The target is the YcxB-like C-terminal domain-containing protein from Acetivibrio straminisolvens.

Target sequence: MFFQPVILLVNVNRMYNNDAMLKKSFKYSFYKYHYIIDSFGGTSRIECKNLVKITELKFSFLLYISPKLFHMVPKRVFDGKEDDLEKFRQLMNEYRGHKLQSKV

Starting nanobody, numbered sequentially along the chain: QVQLQESGGGLVQPGGSLRLSCAASGSTFGINVMGWYRQAPGKQRELVAAINTKGKTDYADSVKGRFTISRDNAKNTVYLQMNSLKPEDTAVYYCTATLFPGFYLYWGQGTQVTVSS

A model of the two together, with the target as the first chain:
Amino acid sequence: MFFQPVILLVNVNRMYNNDAMLKKSFKYSFYKYHYIIDSFGGTSRIECKNLVKITELKFSFLLYISPKLFHMVPKRVFDGKEDDLEKFRQLMNEYRGHKLQSKV
Amino acid sequence: QVQLQESGGGLVQPGGSLRLSCAASGSTFGINVMGWYRQAPGKQRELVAAINTKGKTDYADSVKGRFTISRDNAKNTVYLQMNSLKPEDTAVYYCTATLFPGFYLYWGQGTQVTVSS
């Protein structure tokens, strides 16, 4: 069995003033075919093939796990790290590609 | 859509107690984290207490030792036992819930708690 390395670690230490999370922080670990989110509510593994869609907004990315449920990555986590933002965009494009390959 | 129904607010004297309840309904997913925020006039909302499905809790420092959060997972209901109430606890208390870790927070309409002589 071959383990894939972590591609990108994202710490969300503070949401906007109306915090959408019950804790101040949570952590994403993005891998080639899945990501892991660690939060107060527990740890979740999300296979990219199970994402419904990935939407880039002005201030955030939304990773939809169903038509109405999404994880949010705020773009401010990349302030001063423009290379990481582009790496993240590329990874999201790869996730979109893997989702198409996985099926209907 | 998740709907949150709060109850148990009211007027109480300093040193008194209240118990808040909140039931969640309308979700095809289980409820993950439940909790309470409060907002006093002119202040930002602040987390009071939260509890996950495994019973792990988190409290604001200002309420530790006085408030206890608990939940009934079968009923998707969260409770907040508030003891040794102080005037500083006066606020609208909002029930909150998430469906999955790291998720969008649903809010109740709020219930007023007033601690005054």
């Amino acid at each position: 069995m071959f383990f894939q390395p972590v591609i990108l670690l994202v710490n969300v230490n503070r949401m906007y003033n109306n915090d959408a999370m019950l804790k101040k922080s949570f952590k994403y670990s993005f891998y080639k075919y899945h990501y892991i989110i660690d939060s107060f509510g527990g740890t979740s593994r999300i296979e990219c093939k199970n994402l419904v869609k990935i939407t880039e907004l002005k201030f955030s990315f939304l990773l939809y796990i169903s038509p109405k449920l999404f994880h949010m990555v705020p773009k401010r986590v990349f302030d001063g790290k423009e290379d990481d933002l582009e790496k993240f965009r590329q990874l999201m494009n790869e996730y979109r590609g893997h989702k198409l390959q996985s099926k209907v | 859509q998740v709907q949150l129904q709060e109850s148990g607010g009211g007027l109480v004297q300093p040193g008194g107690s209240l118990r808040l309840s909140c039931a969640a309904s309308g979700s095809t997913f289980g409820i993950n984290v439940m909790g309470w925020y409060r907002q006093a006039p002119g202040k930002q909302r602040e987390l009071v207490a939260a509890i996950n499905t495994k019973g792990k809790t988190d409290y604001a420092d200002s309420v530790k030792g006085r408030f206890t959060i608990s939940r009934d997972n079968a009923k998707n209901t969260v409770y907040l036992q508030m003891n040794s109430l102080k005037p500083e606890d006066t606020a609208v208390y909002y029930c909150t819930a998430t469906l999955f870790p790291g998720f969008y927070l649903y809010w109740g309409q709020g219930t007023q708690v007033t601690v005054s002589s």

All structures and outcomes here are computed predictions, and none has been checked by measurement.

The binder's Phe103, in CDR3, rests against target Ile65, Leu69 and His71, and p.Phe103Tyr gives its ring a hydroxyl. Modelling places this variant about level with the starting design, which remains the reference. Tyr103 keeps Ile65 and Leu69 but loses His71, so the hydroxyl seems tolerated without adding anything.

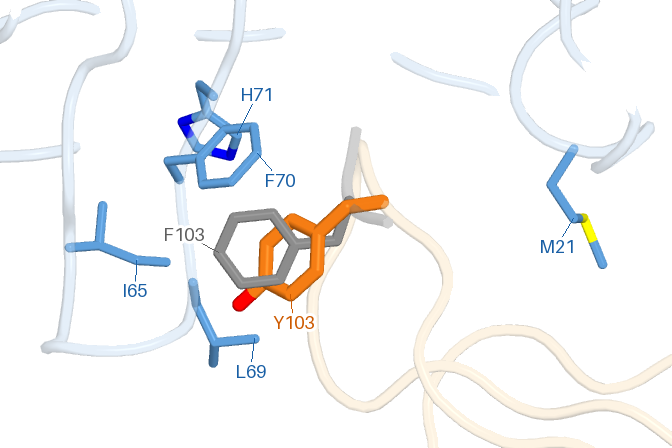
The p.Phe103Tyr site, with the old side chain gray, the new one orange, and target residues including Ile65, Leu69 and His71 blue. Here and below, any dashes link polar atoms that lie close in one sampled model; only those that persist from model to model count as bonds in the text.

Three CDR3 substitutions come together in p.Pro101Leu, p.Gly102Asp and p.Leu105Arg. Pro101 lies on target Gly41 and Gly42 and hydrogen-bonds through its backbone to His71; Gly102 grazes Met21, Ile37, Ser39 and His71; Leu105 meets Ala20. Predicted binding shows a loss relative to the reference. The model finds no reliable placement. Two new charges near largely nonpolar surface may be costly, but no substitution is isolated.

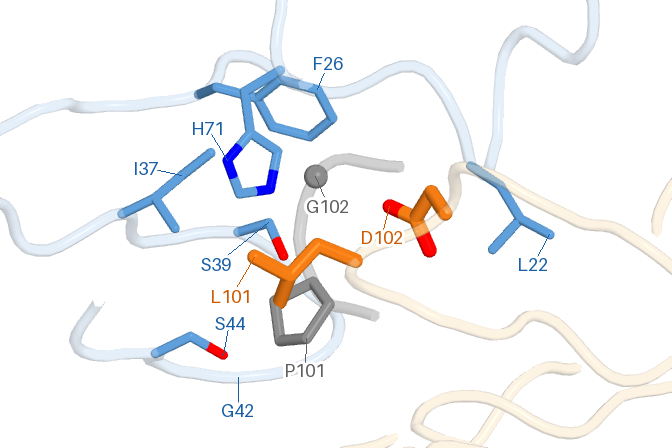
Substitutions p.Pro101Leu and p.Gly102Asp near target Ile37, Ser39, Gly42 and His71.

In CDR2, Asn52 and Lys56 both lean on target Phe40, and Asn52 hydrogen-bonds to its backbone, while Leu99 in CDR3 has no lasting contact. Put simply, p.Asn52Ile, p.Lys56Tyr and p.Leu99Met together are expected to make the binder stick less tightly. Its position becomes uncertain. Isoleucine's side chain cannot form a hydrogen bond, which is one possible cause.

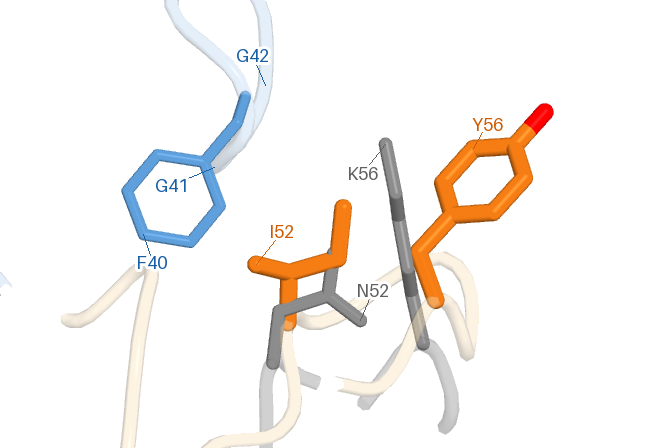
Substitutions p.Asn52Ile and p.Lys56Tyr beside target Phe40, Gly41 and Gly42.

Asn32, in CDR1, touches target Gly41 and hydrogen-bonds to its backbone. With p.Asn32Tyr in place, the target is predicted to be engaged worse than by the reference. No dependable binding arrangement emerges, perhaps because a large ring fits poorly so close to the target's main chain.

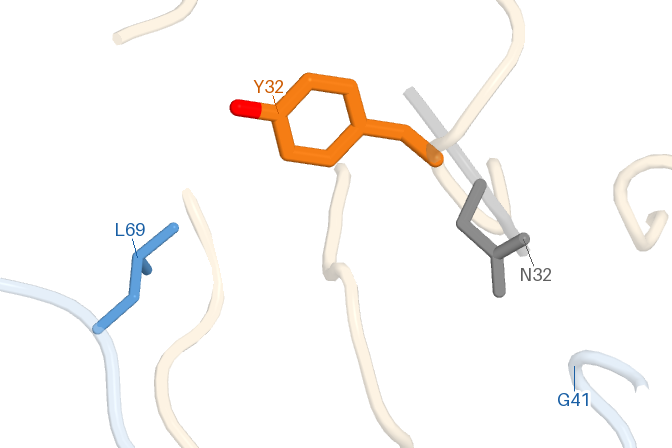
The p.Asn32Tyr site with target Gly41 and Leu69.

The pair p.Pro101Leu and p.Gly102Ala replaces the proline lying on target Gly41 and Gly42 and the lightly engaged glycine beside it. This variant is predicted to bind better, and becomes the reference. The binder shifts: Leu101 spreads over target Ile37, Gly41, Thr43 and Ser44, and Ala102 meets Leu69. Framework Tyr37 and Leu47 reach target Met21 and Asn52 adds Gly41, while Asn32 loses its hold on Gly41 and Phe103 leaves His71.

Added nonpolar contact plausibly drives the gain, though the credit belongs to the pair. Leu101 also appeared in the earlier triple variant, so that loss more likely involved Asp102 or Arg105.

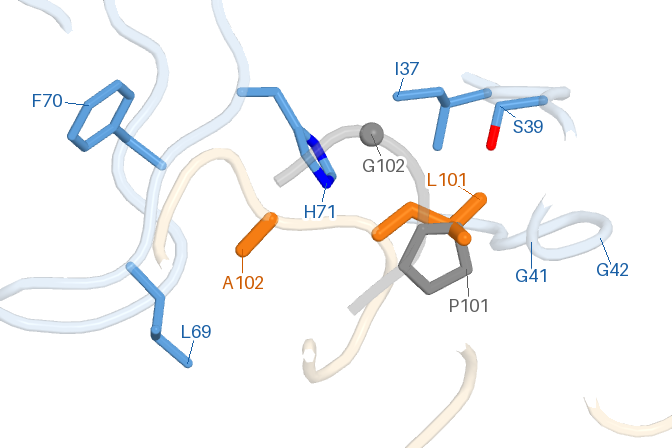
Substitutions p.Pro101Leu and p.Gly102Ala among target Ile37, Gly41, Leu69 and His71.

Asn32 now only brushes target Gly41, and p.Asn32Ser shortens it. The computed ranking puts this variant level with the reference, and it is not kept. Serine brushes Gly41 too, and binder Leu99 picks up target Leu69. With the hydrogen bond already gone, there is apparently little to lose.

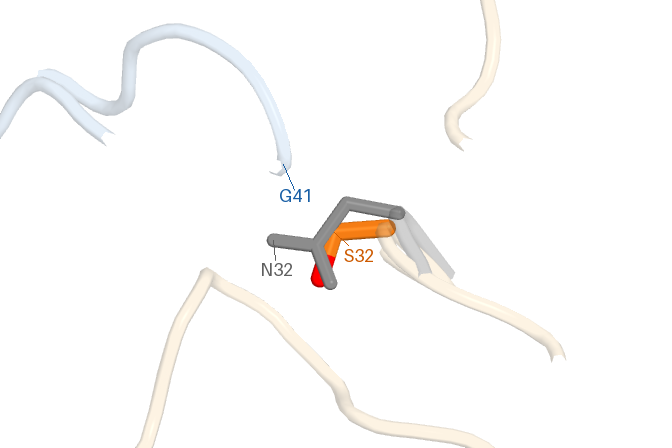
The p.Asn32Ser site beside target Gly41.

Two CDR3 side chains grow in p.Ala97Arg and p.Leu101Phe. Ala97 has only a faint contact with target Met21, whereas Leu101 covers Ile37, Gly41, Thr43 and Ser44. For binding, the prediction is a large loss. The complex has no trustworthy model; either a long charged chain or a rigid ring could crowd the interface.

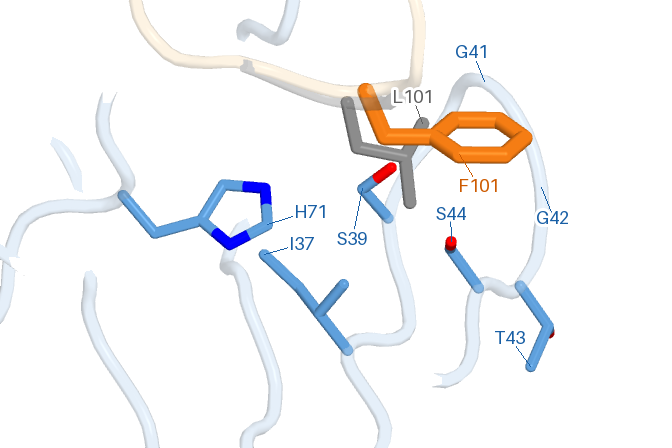
The p.Leu101Phe site with target Ile37, Gly41, Thr43 and Ser44.

Ala50, in CDR2, sits against target Phe40. In short, p.Ala50Pro is expected to leave the binder sticking much as before, and the reference stands. Proline keeps that contact, while binder Val33 gains Gly41 and Asp58 loses Phe40. Another compact, nonpolar residue seems to serve equally well.

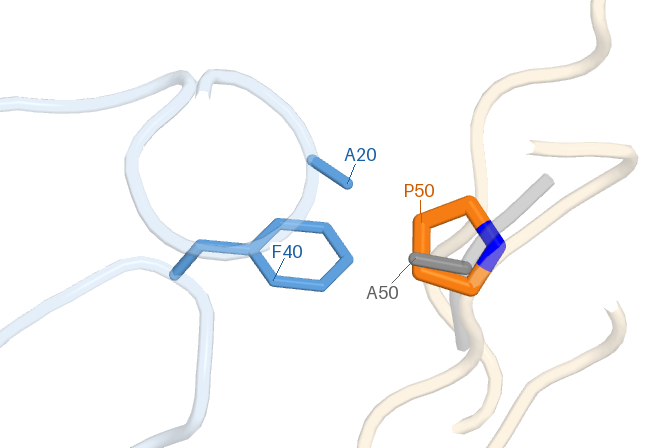
The p.Ala50Pro site with target Ala20 and Phe40.

Leu105 lies across target Asp19, Met21 and Leu22. With p.Leu105Gln in place, the modelled target is engaged about as well as by the reference, which is retained. Glutamine only skims Met21; binder Thr96 also loses Met21, and Tyr106 loses Leu69. These contacts apparently contribute little.

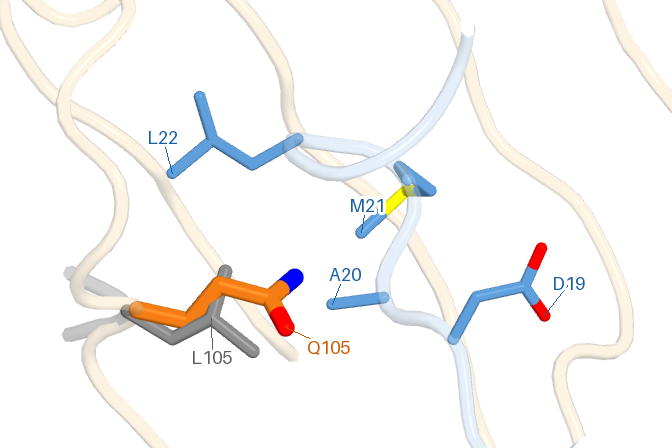
The p.Leu105Gln site near target Asp19, Ala20, Met21 and Leu22.

Thr98, in CDR3, makes marginal contact with target Met21 and Leu22. The p.Thr98Glu variant probably binds better, according to the model, and becomes the reference. Glu98 itself only grazes Leu22 and Gly41, so its own contacts do not explain the gain. Elsewhere, binder Asn32 regains Gly41, Tyr37 meets Leu22 and Leu101 adds Gly42. In exchange, Val33 leaves Met21, Leu47 leaves Ala20, and Tyr37 loses a hydrogen bond to the Ala20 backbone. The benefit may come from how the binder settles overall.

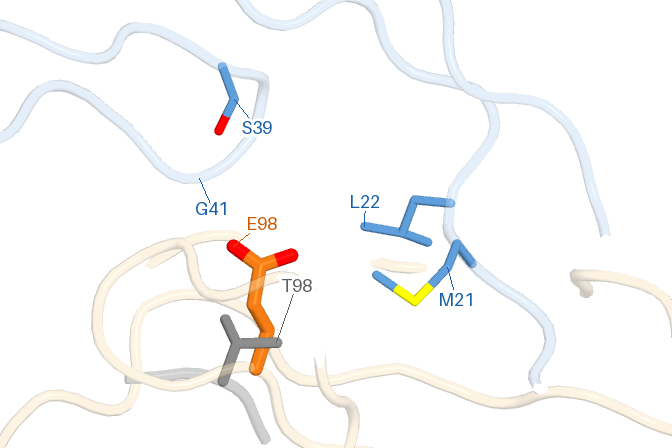
The p.Thr98Glu site with target Met21, Leu22, Ser39 and Gly41.

In this reference Leu105 just reaches target Ala20 and Met21, and p.Leu105Tyr makes it aromatic. The prediction places the variant below the reference. Tyr105 makes fuller contact with Met21, but binder Tyr104 loses target Lys68. The ring may gain its contact at its neighbour's expense.

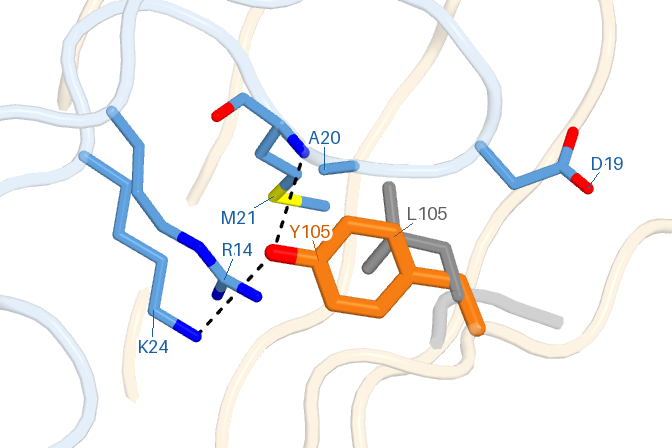
The p.Leu105Tyr site near target Asp19, Ala20 and Met21.

CDR3 changes at three places in p.Glu98Asp, p.Ala102Gly and p.Phe103Pro. Glu98 skims target Leu22 and Gly41, and Ala102 touches Leu69. Phe103 now lies against Phe70 and Met72, and its backbone hydrogen-bonds to that of Phe70. Computed binding falls far below the reference.

Asp98 forms a salt bridge with target Lys24, but Gly102 has only glancing contacts. Pro103 touches Tyr16 and Phe70 without the hydrogen bond or Met72. Binder Leu101 loses Gly42, and Tyr104 loses Lys68 and Leu69. Proline lacks a backbone NH and glycine loosens a loop, so both could weaken pairing with the target strand, and the salt bridge does not compensate.

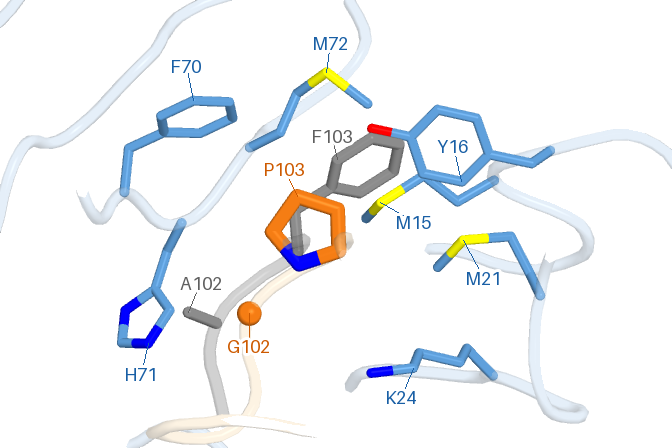
Substitutions p.Phe103Pro and p.Ala102Gly near target Tyr16, Phe70, His71 and Met72.

The set p.Leu101Pro, p.Ala102Gly and p.Leu105Tyr restores two starting residues and enlarges position 105. Leu101 covers target Ile37 and Gly41 through Ser44, Ala102 meets Leu69, and Leu105 brushes Ala20 and Met21. Put simply, the binder is predicted to stick far less tightly. It cannot be placed with confidence. This fits the value of the leucine and alanine pair, although Tyr105 was also unfavorable alone.

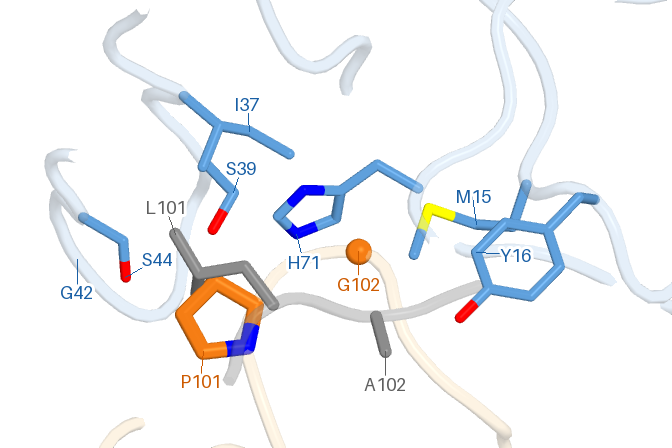
Substitutions p.Leu101Pro and p.Ala102Gly with target Ile37, Gly42, Ser44 and His71.

Both CDR2 and CDR3 change in p.Ala50Leu, p.Asn52Asp and p.Phe103Leu. Ala50 and Asn52 press on target Phe40, with Asn52 bonded to its backbone, while Phe103 holds Phe70 and Met72. With these in place, modelled engagement is far worse than the reference's. No convincing complex results. Crowding at 50, a charge replacing the amide at 52, or the missing ring at 103 could each contribute.

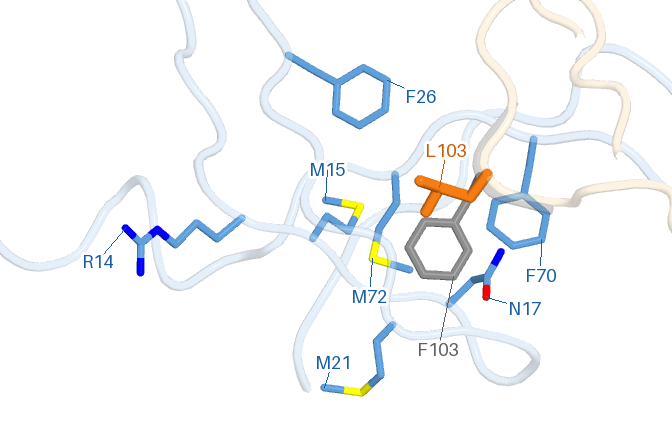
The p.Phe103Leu site with target Met15, Phe26, Phe70 and Met72.

Ala50 and Lys56 both contact target Phe40, and p.Ala50Ser and p.Lys56Arg look chemically modest. The variant is predicted to bind far worse. Arg56 still lies on Phe40, but Ser50 scarcely reaches it; binder Phe103 gains target Phe26 and Leu101 loses Gly42. A hydroxyl may suit this ring less than alanine or proline does, though arginine could share the blame.

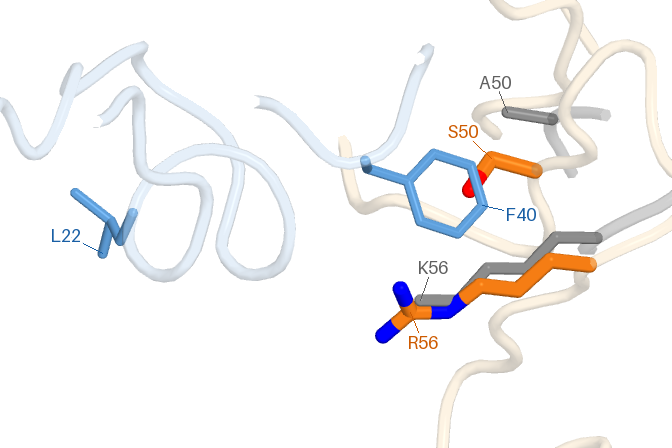
Substitutions p.Lys56Arg and p.Ala50Ser with target Leu22 and Phe40.

Pairing p.Ala50Ser with p.Phe103Asp alters the residue against target Phe40 and the one against Phe70 and Met72. Modelling ranks this variant far below the reference. Its binding mode is unresolved. A carboxylate among nonpolar side chains is likely to be costly, but Ser50 is present too, as in the preceding loss.

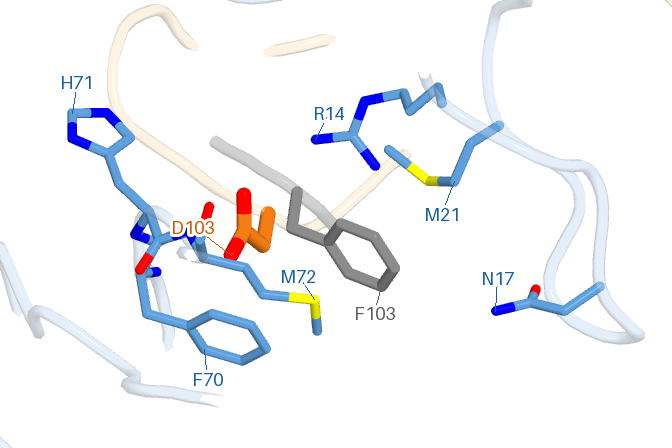
The p.Phe103Asp variant laid onto the reference's pose, near target Phe70, His71 and Met72.

The substitutions p.Ile51Tyr, p.Asp58Glu and p.Phe100Val span two loops. In CDR2, Ile51 grazes target Phe40 and Asp58 rests on it. In CDR3, Phe100 contacts Ile65 and hydrogen-bonds through its backbone to His71. The expected result for binding is a large loss. The model settles on no reliable arrangement. Valine may fall short of Ile65, or the larger CDR2 residues may disturb the fit around Phe40.

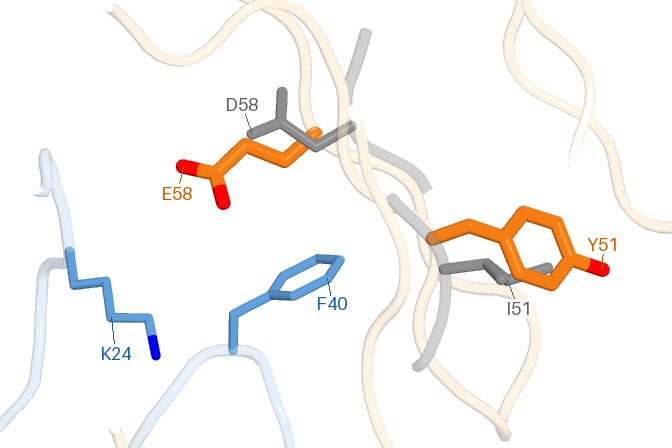
Substitutions p.Asp58Glu and p.Ile51Tyr with target Lys24 and Phe40.

Another variant combines p.Lys54Gly, p.Tyr104Pro and p.Leu105Tyr. Lys54, in CDR2, has no persistent contact; Tyr104 lies on target Lys68 and Leu69; Leu105 lightly touches Ala20 and Met21. In short, the binder is predicted to stick more tightly, and this becomes the reference.

Gly54 makes no steady contact either, Pro104 sits on Leu69 and Phe70, and Tyr105 rests on Met21. Binder Tyr37 trades its Leu22 contact for a hydrogen bond to the Ala20 backbone. Tyr105 was unfavorable alone, so its neighbours seem to matter: proline may stiffen the loop in a shape that accommodates the ring. A contribution from Gly54 cannot be excluded.

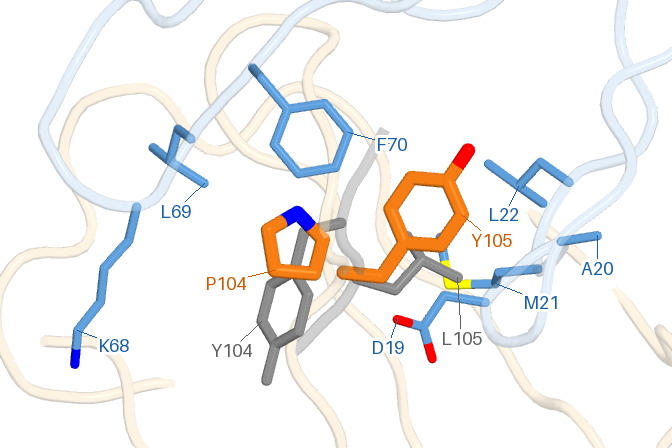
Substitutions p.Leu105Tyr and p.Tyr104Pro near target Ala20, Met21, Leu69 and Phe70.

This is the best design overall, with a confidently modelled interface and predicted binding far better than the start. It carries p.Lys54Gly, p.Thr98Glu, p.Pro101Leu, p.Gly102Ala, p.Tyr104Pro and p.Leu105Tyr.

Final sequence: QVQLQESGGGLVQPGGSLRLSCAASGSTFGINVMGWYRQAPGKQRELVAAINTGGKTDYADSVKGRFTISRDNAKNTVYLQMNSLKPEDTAVYYCTAELFLAFPYYWGQGTQVTVSS

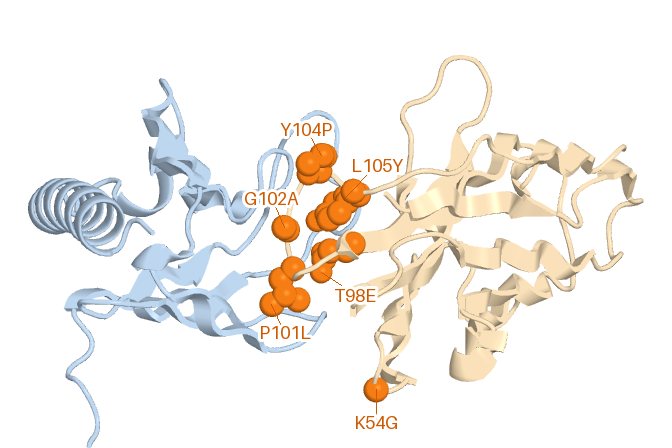
The whole final complex, with the target pale blue, the binder pale orange and side chains that differ from the start as orange spheres.

The predictions favor a binder that pairs a largely nonpolar CDR3 with the target strand at Phe70 and His71. Binder Phe100 covers Ile65 and Leu69 and bonds through its backbone to His71. Phe103 bonds to the Phe70 backbone while its ring meets Met15, Phe26, Phe70 and Met72. Between them, the favored residues are leucine at 101, over target Ile37 and Gly41 through Ser44, and alanine at 102, against Leu69. Glutamate is favored at 98, for reasons the contacts leave unclear.

Target Phe40 is the other anchor, surrounded by binder Val33, Ala50, Asn52, Lys56 and Asp58. Here the models favor a compact nonpolar residue at 50 and an amide at 52 that can bond to the target backbone. Framework Tyr37 adds hydrogen bonds to the backbone of target Ala20 and Met21.

The predictions argue against tyrosine at binder position 32, and against tyrosine at 105 without its accompanying substitutions. More tentatively, since these were tried only in combinations, they disfavor charge at 102 or 103, losing the ring at 100 or 103, serine or leucine at 50, and added bulk at 97 or 101.